A loop phenylalanine, flanked by a glycine and a glutamine, marks this site on a molybdopterin-guanine dinucleotide biosynthesis protein B (MobB) domain-containing protein from Bacillales. The binder was a 118-residue nanobody.

Target sequence: MDVNLPILQLAGYQNSGKTTAAQILIKRAVKEGFQLGSIKHHGHGGEPDGTRLTKDSHKHLQAGAAVSAVEGNGMLQLSNQKGHWTLDQLIVIYQGLEVDGILVEGYKMAHYSKIVMIGKQEDTLLLSELTNIVAVIRDKTVKIDETSFPVFTREEEEKYSRWFIDFLRG

Starting nanobody: QVQLQESGGGLVQAGGSLRLSCAASGTISDISRTGWYRQAPGKEREFVATITRSGSTRYADSVKGRFTISRDNAKNTVYLQMNSLKPEDTAVYYCAVFIRGRGITLYWGQGTQVTVSS

Predicted structure:
Amino acid sequence: MDVNLPILQLAGYQNSGKTTAAQILIKRAVKEGFQLGSIKHHGHGGEPDGTRLTKDSHKHLQAGAAVSAVEGNGMLQLSNQKGHWTLDQLIVIYQGLEVDGILVEGYKMAHYSKIVMIGKQEDTLLLSELTNIVAVIRDKTVKIDETSFPVFTREEEEKYSRWFIDFLRG
Amino acid sequence: QVQLQESGGGLVQAGGSLRLSCAASGTISDISRTGWYRQAPGKEREFVATITRSGSTRYADSVKGRFTISRDNAKNTVYLQMNSLKPEDTAVYYCAVFIRGRGITLYWGQGTQVTVSS
Repeated sequence: MDVNLPILQLAGYQNSGKTTAAQILIKRAVKEGFQLGSIKHHGHGGEPDGTRLTKDSHKHLQAGAAVSAVEGNGMLQLSNQKGHWTLDQLIVIYQGLEVDGILVEGYKMAHYSKIVMIGKQEDTLLLSELTNIVAVIRDKTVKIDETSFPVFTREEEEKYSRWFIDFLRG
Repeated sequence: QVQLQESGGGLVQAGGSLRLSCAASGTISDISRTGWYRQAPGKEREFVATITRSGSTRYADSVKGRFTISRDNAKNTVYLQMNSLKPEDTAVYYCAVFIRGRGITLYWGQGTQVTVSS
């Protein structure tokens, strides 16, 4: 499978600022004329909030459909027999959509380029555990030694969002 | 390789209209989106409008309601209809195409001058 889109993960622990950073990056990309897809991993278990599965969609899967889709008012629900979608599968789906890149919140053990969000000093352990780190966004109270990649504070929104536009352009 | 030919710029009085064209040739199947950007003297190039292959459009706030981007698939041409022009719209207007890859590559036209006199 050959993925032909820029993909950036925002990785970090709960409350590290991932969602706020994602919003800032998306707003900047829109301002610059880019269209982004976004993916978020639901890390608390169970089904994402607000989901539903109709009886008819369930019947298609019970009859043996490998994948069943329900669409209405711009909402699309995809369900499969395995009960699990991999990040790679989601990215493949996005390649069929009119997006210029994909921003992924979570999936920290995946192999895509990632910004690591560091909310507190102990979170710096992630810098030795995660792969393909291309930048860090830290809380201003966190000390990080010299790195090969840029390090921003959460307050440096203009700087890291401009960096993100450069990332999208390659 | 995509080649872009812009046209339609010129001098117009405030309140007037112009229509810019961007004709694409070469490997046009790789284009995911086409857009217009502009650059006024002493300023950075800024986003104006984009249109996708399916016809979905987006506009900068400063031109929304006044400018309309459209496409003619038969001619592989994208248009920017600029109405209610203001002196602030004076700039060189660039067509850009978005090519998917490991990053998004923008290919630019040479630009066409739009001058709006008061």

All structures and mutation effects here were computed rather than measured. Numbering runs sequentially along each chain, not by an antibody scheme, and mutations are always in the binder.

At the start, CDR3 residues Phe98, Ile104 and Leu106 gathered around that phenylalanine, target Phe34. CDR1 and CDR2 reached target Asp100 and Glu98, respectively, while framework Tyr37 and Phe47 met target Glu32.

Step 1 was Gly101Thr in CDR3, where the glycine shared a backbone hydrogen bond with target Leu5. Predicted affinity fell. Threonine lost that bond and only grazed target Asn4, perhaps because the loop needed glycine's backbone freedom.

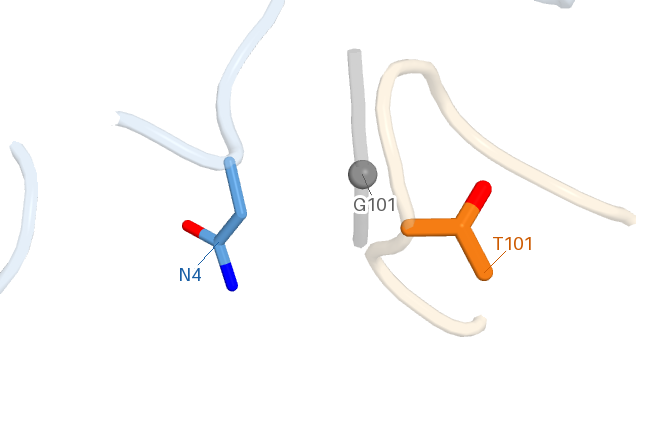
Gly101Thr beside target Asn4, with the old residue gray, the new one orange and the target blue. In every panel, a dashed line is a polar contact in that particular model; some don't hold up in repeat predictions, and the text doesn't count them.

Step 2, Thr52Lys+Phe98Trp, changed a CDR2 residue hydrogen-bonded to target Glu98 and a CDR3 ring resting on target Phe34. The predicted loss was large, with no reliable binding pose. Either bulkier side chain may have crowded the interface.

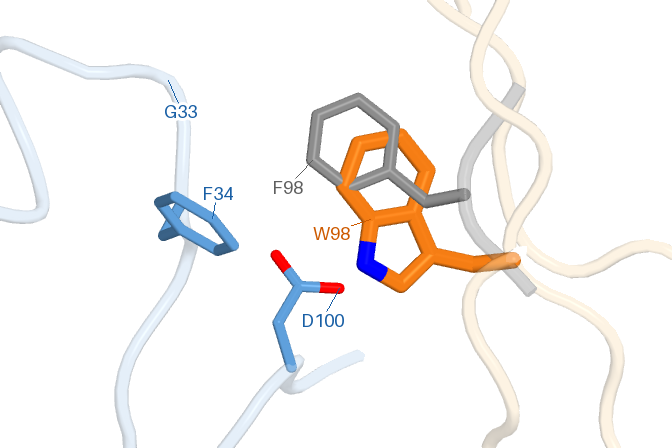
Phe98Trp with target Gly33, Phe34 and Asp100.

Step 3 was Arg33Ile in CDR1. On the target, the arginine bonded to the Gly33 backbone, lay against Gln35 and formed a salt bridge with Asp100. Predicted affinity fell sharply, and the pose became uncertain. Isoleucine's side chain can make neither polar interaction, a likely cause.

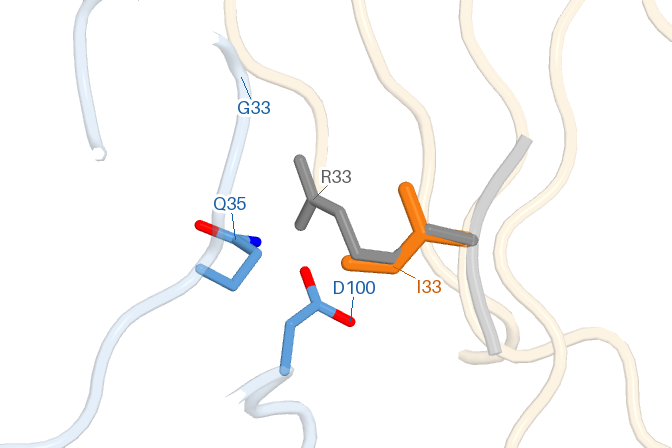
Arg33Ile with target Gly33, Gln35 and Asp100.

Step 4, Thr50Ile, altered a CDR2 residue that only brushed target Gly33. A large predicted loss followed, and the nanobody could not be placed confidently. So faint a contact explains little, though there may have been no room for a larger, nonpolar group.

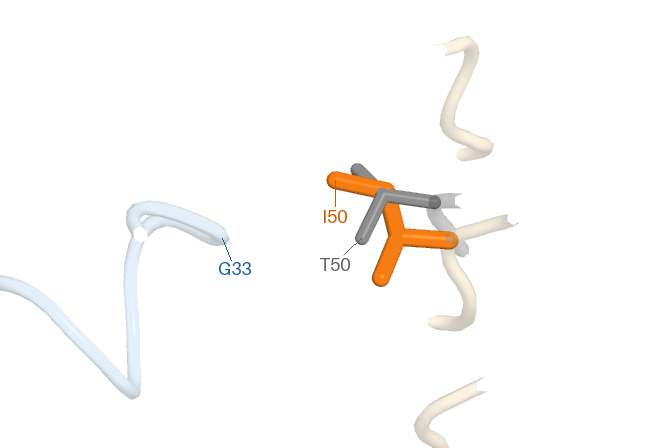
Thr50Ile beside target Gly33.

Step 5, Arg33Gly, returned to the arginine touching target Gly33, Gln35 and Asp100. Predicted affinity dropped steeply, leaving no dependable pose. Since glycine adds no bulk, missing polar contacts seemed a better explanation than crowding.

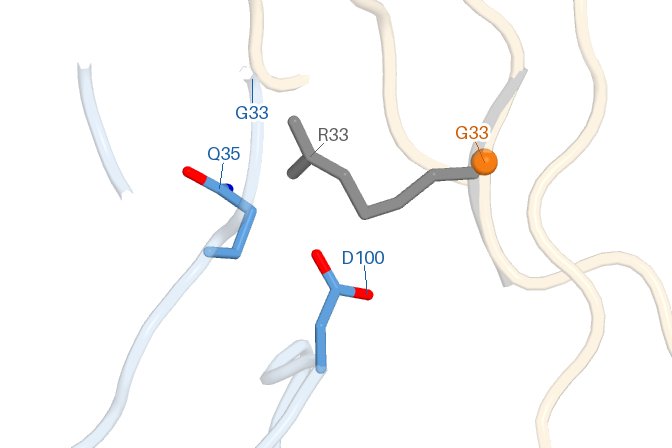
Arg33Gly with target Gly33, Gln35 and Asp100.

Step 6 was Ser54Asp+Arg102Ala. In CDR2, Ser54 bonded to target Glu98 through both backbone and side chain, while CDR3's Arg102 skimmed target Asn4, Leu5 and Pro6. The pair was expected to reduce affinity, and the pose was unresolved. Aspartate may have repelled target Glu98, although losing the arginine could also have mattered.

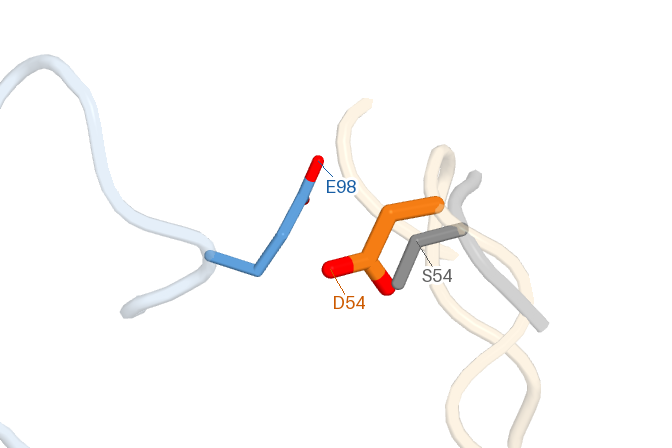
Ser54Asp beside target Glu98.

Step 7, still from the starting sequence, was Ser32His+Arg33Asn in CDR1. Ser32 scarcely reached target Asp100, the salt-bridge partner of Arg33. Predicted affinity rose, making this the best design so far. His32 lay against target Glu98, while Asn33 kept the contacts with target Gly33 and Gln35 and hydrogen-bonded to target Asp100. Binder Phe47, Thr50 and Thr52 gained packing against target Lys31, Gly33 and Gln35, respectively. That suggested a closer fit, though neither mutation can take sole credit.

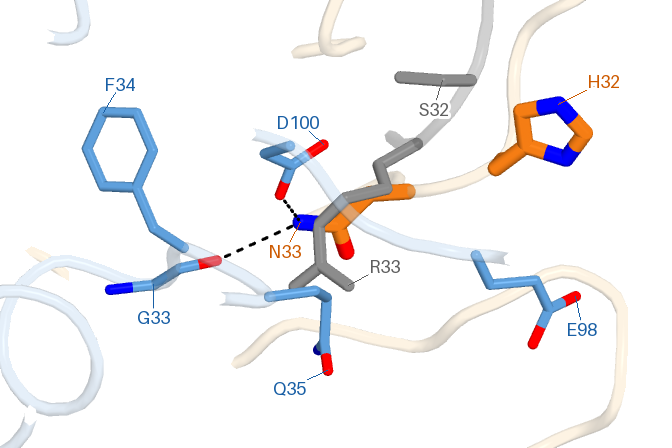
Ser32His+Arg33Asn with target Gly33, Phe34, Gln35, Glu98 and Asp100.

Step 8 applied Asn33Arg+Ile104Pro to that design. Asn33 held the contacts just described, and Ile104 touched target Pro6, Phe34 and Asp100 while pairing backbones with target Leu168. The result was a predicted loss. Arginine restored its salt bridge, but the packing gained by Phe47, Thr50 and Thr52 vanished, and Pro104 merely grazed target Arg169. Proline lacks a backbone NH, which probably made it ill suited to the pairing.

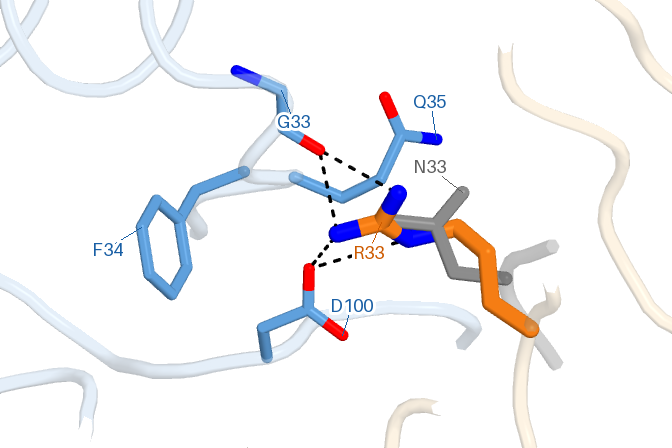
Asn33Arg with target Gly33, Phe34, Gln35 and Asp100.

Step 9, Asn33Tyr+Phe98Arg, replaced two residues that contacted target Gly33 and Asp100, with Phe98 also covering target Phe34. Predicted affinity fell a long way, and no convincing pose emerged. A bulky ring in a polar spot or a charge against target Phe34 could each have been responsible.

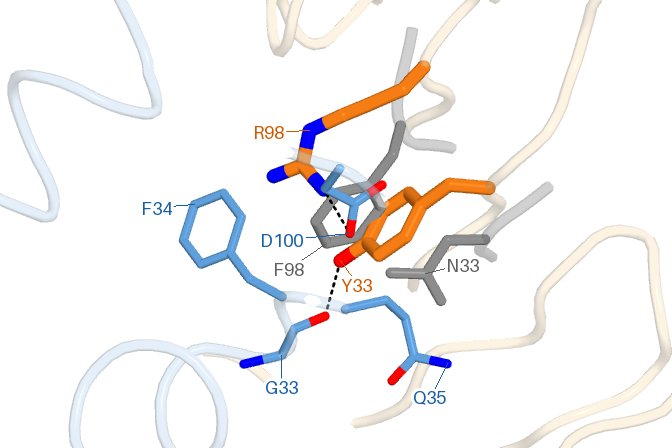
Asn33Tyr+Phe98Arg with target Gly33, Phe34, Gln35 and Asp100.

Step 10 was Ser54Trp+Arg100Asp. Ser54 bonded to target Glu98, while Arg100 in CDR3 leaned on target Leu5 and bonded to the backbone of target Gln95, Leu97 and Val99. This was expected to reduce affinity greatly, and the pose was unreliable. Aspartate cannot donate hydrogen bonds to backbone carbonyls, a plausible cause alongside tryptophan's bulk.

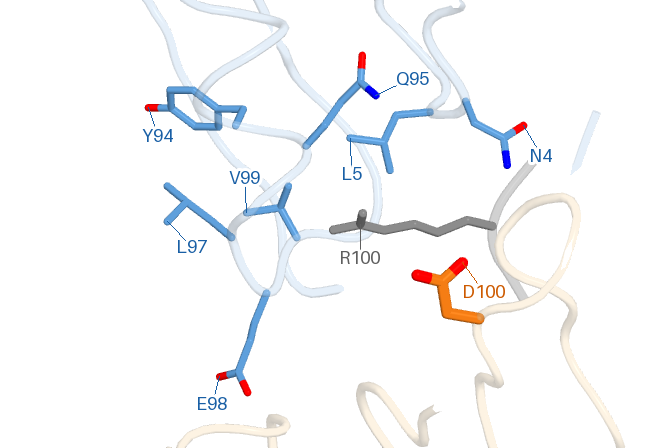
Arg100Asp laid onto the earlier design's pose, near target Leu5, Gln95, Leu97 and Val99.

Step 11, Ser54Val, changed only the serine bonded to target Glu98. Predicted affinity fell. Valine kept the backbone bond and rested against the glutamate, but that apparently did not replace the hydroxyl's hydrogen bond.

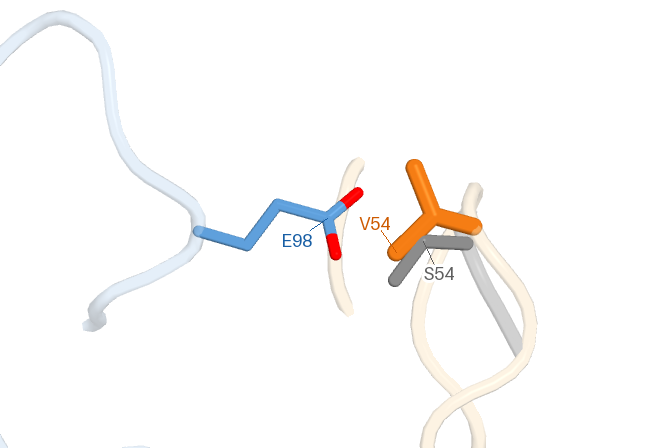
Ser54Val beside target Glu98.

Step 12, Asn33Arg+Ile104Phe, exchanged the asparagine bonded to target Asp100 and the isoleucine against target Pro6 and Phe34. The predicted loss was large, with no trustworthy pose. Arg33 had been compatible with a defined pose before, so I suspect the ring fitted poorly at 104.

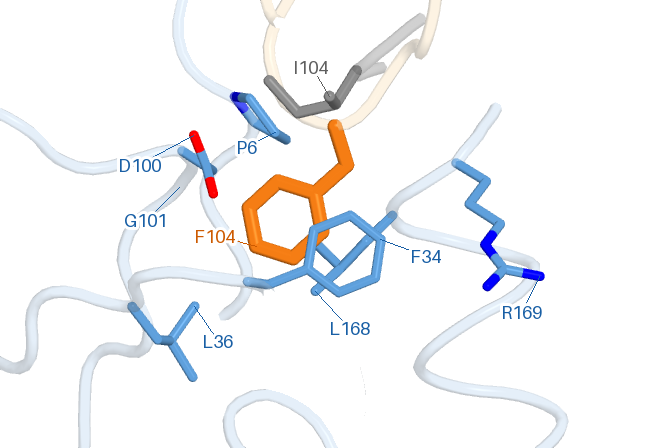
Ile104Phe among target Pro6, Phe34, Leu36, Asp100 and Leu168.

Step 13 was Asn33Ala+Arg100Ile, at residues bonding to the target backbone at Gly33 and around Leu97, respectively. Predicted affinity fell heavily, and the placement was uncertain. Both side chains lost their hydrogen-bond donors, and either loss might have sufficed.

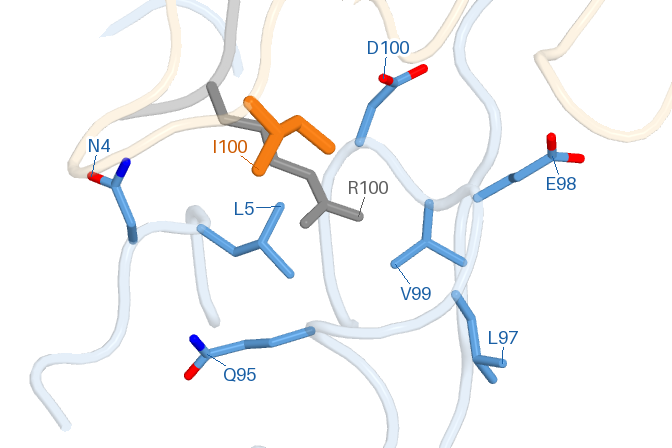
Arg100Ile overlaid on the earlier design's pose, near target Leu5, Gln95, Leu97 and Val99.

Step 14, Arg100Leu, singled out the arginine bonded to target Gln95, Leu97 and Val99. It gave a large predicted loss and no settled pose. Hydrophobic bulk apparently could not substitute for a guanidinium group reaching several carbonyls at once, consistent with the aspartate and isoleucine variants.

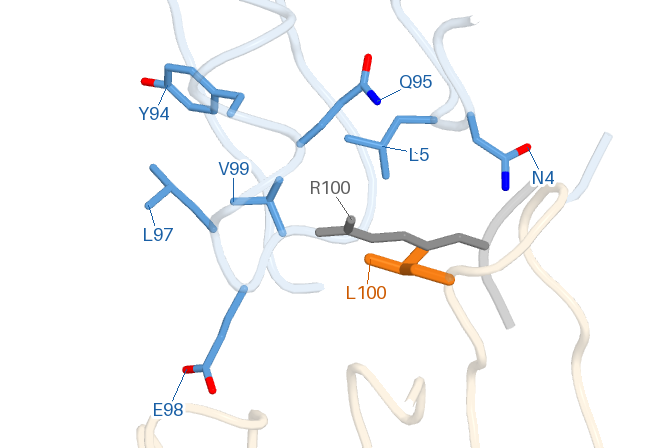
Arg100Leu overlaid on the earlier design's pose, near target Leu5, Gln95, Leu97 and Val99.

Step 15 was Gly103Lys in CDR3, where glycine made only glancing contact with target Pro6 and Leu168 through Gly170. The mutation was expected to enhance affinity and was carried forward. Lysine lay along target Phe167 through Gly170 and bonded to the backbone of target Asp166. Binder Ile104 added packing against target Arg169 and a backbone bond with target Gly170. A positive charge probably suited the exposed carbonyls at this helix's C-terminal end.

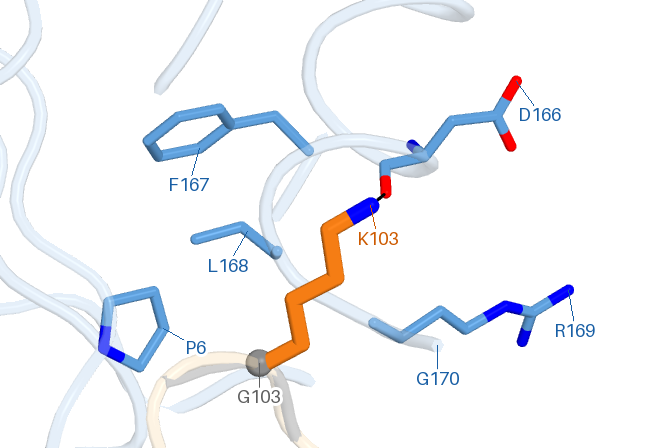
Gly103Lys with target Pro6 and Asp166 through Gly170.

Step 16, Leu106Glu, changed a CDR3 leucine that by then rested on target Arg169. Predicted affinity fell sharply, even though glutamate formed a salt bridge with that arginine. Binder Lys103 shifted its bond from target Asp166 to Phe167, and binder Asn33 lost packing against target Asp100. The cost of stripping water from a carboxylate near the hydrophobic patch may have outweighed the bridge.

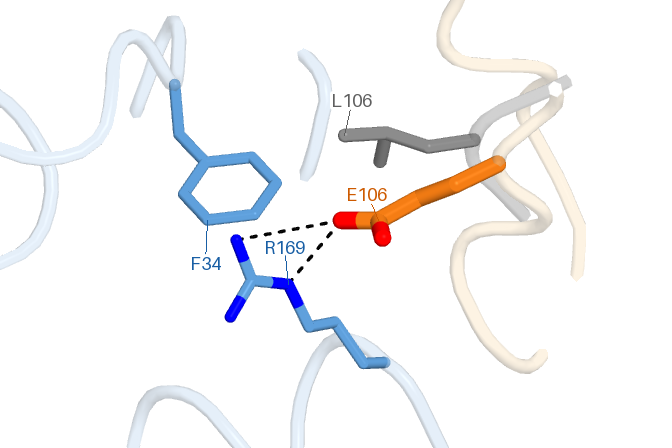
Leu106Glu with target Phe34 and Arg169.

Step 17 was Lys103Arg+Ile104Leu, at the lysine lining the target's C-terminus and the isoleucine touching target Pro6, Phe34, Asp100 and Arg169. It brought a predicted loss. Arginine added backbone bonds but stopped packing against target Phe167 and Leu168, and leucine lost contact with target Arg169. Shape may have mattered more than extra hydrogen bonds.

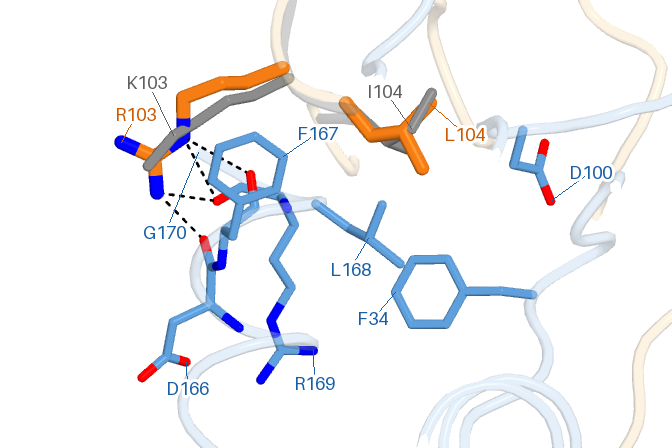
Lys103Arg+Ile104Leu with target Phe34, Asp100 and Asp166 through Gly170.

Step 18 was Thr50Ser+Thr105Ile. Thr50 sat against target Gly33, while Thr105 in CDR3 had no persistent target contact. Predicted affinity rose, and both mutations were kept. Ser50 only brushed target Gln35, and Ile105 found no steady partner either. Binder Lys103 traded packing against target Phe167 for a bond to its backbone, while binder Arg58 lost a bond to target Gln35 and Ile104 lost packing against target Arg169. These contacts do not readily explain the gain.

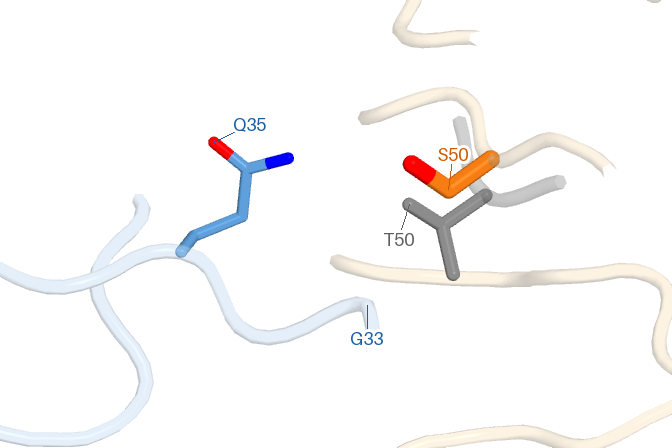
Thr50Ser with target Gly33 and Gln35.

The best design overall carried Ser32His+Arg33Asn+Thr50Ser+Gly103Lys+Thr105Ile, with a confidently modelled interface and a large predicted gain over the start.

Final nanobody: QVQLQESGGGLVQAGGSLRLSCAASGTISDIHNTGWYRQAPGKEREFVASITRSGSTRYADSVKGRFTISRDNAKNTVYLQMNSLKPEDTAVYYCAVFIRGRKIILYWGQGTQVTVSS

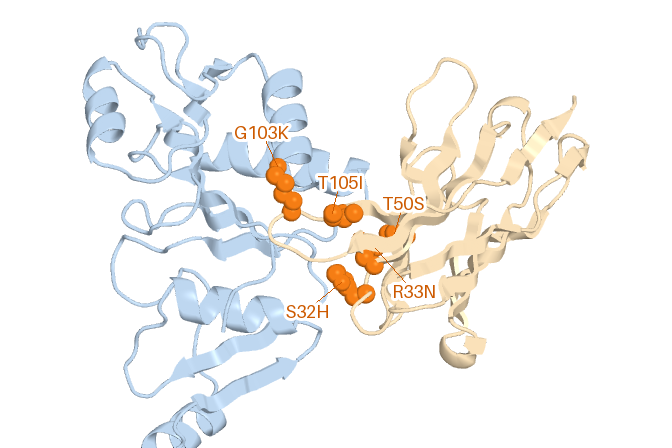
The final complex, with the target pale blue, the binder pale orange and side chains that differ from the start as orange spheres.

For this target, the predictions favor a hydrophobic center surrounded by hydrogen-bond donors. On the binder, that means Phe98 and Ile104 against target Phe34, with a nonpolar Leu106 nearby. Around them, the preferred residues are Arg100 for the backbone of target Gln95, Leu97 and Val99, Lys103 for the end of the target's last helix, and hydroxyls at 52 and 54 for target Glu98. Binder position 33 appears to need a polar side chain reaching target Gly33 and Asp100, and did best as asparagine paired with His32.

The predictions also favor keeping binder position 50 small and 101 as glycine. They argue against aliphatic replacements at 33 or 100 and against glutamate at 106, even with a salt bridge on offer. More tentatively, since these mutations came in pairs, they discourage an acid at 54, bulkier side chains at 52, 54 or 98, and proline or phenylalanine at 104.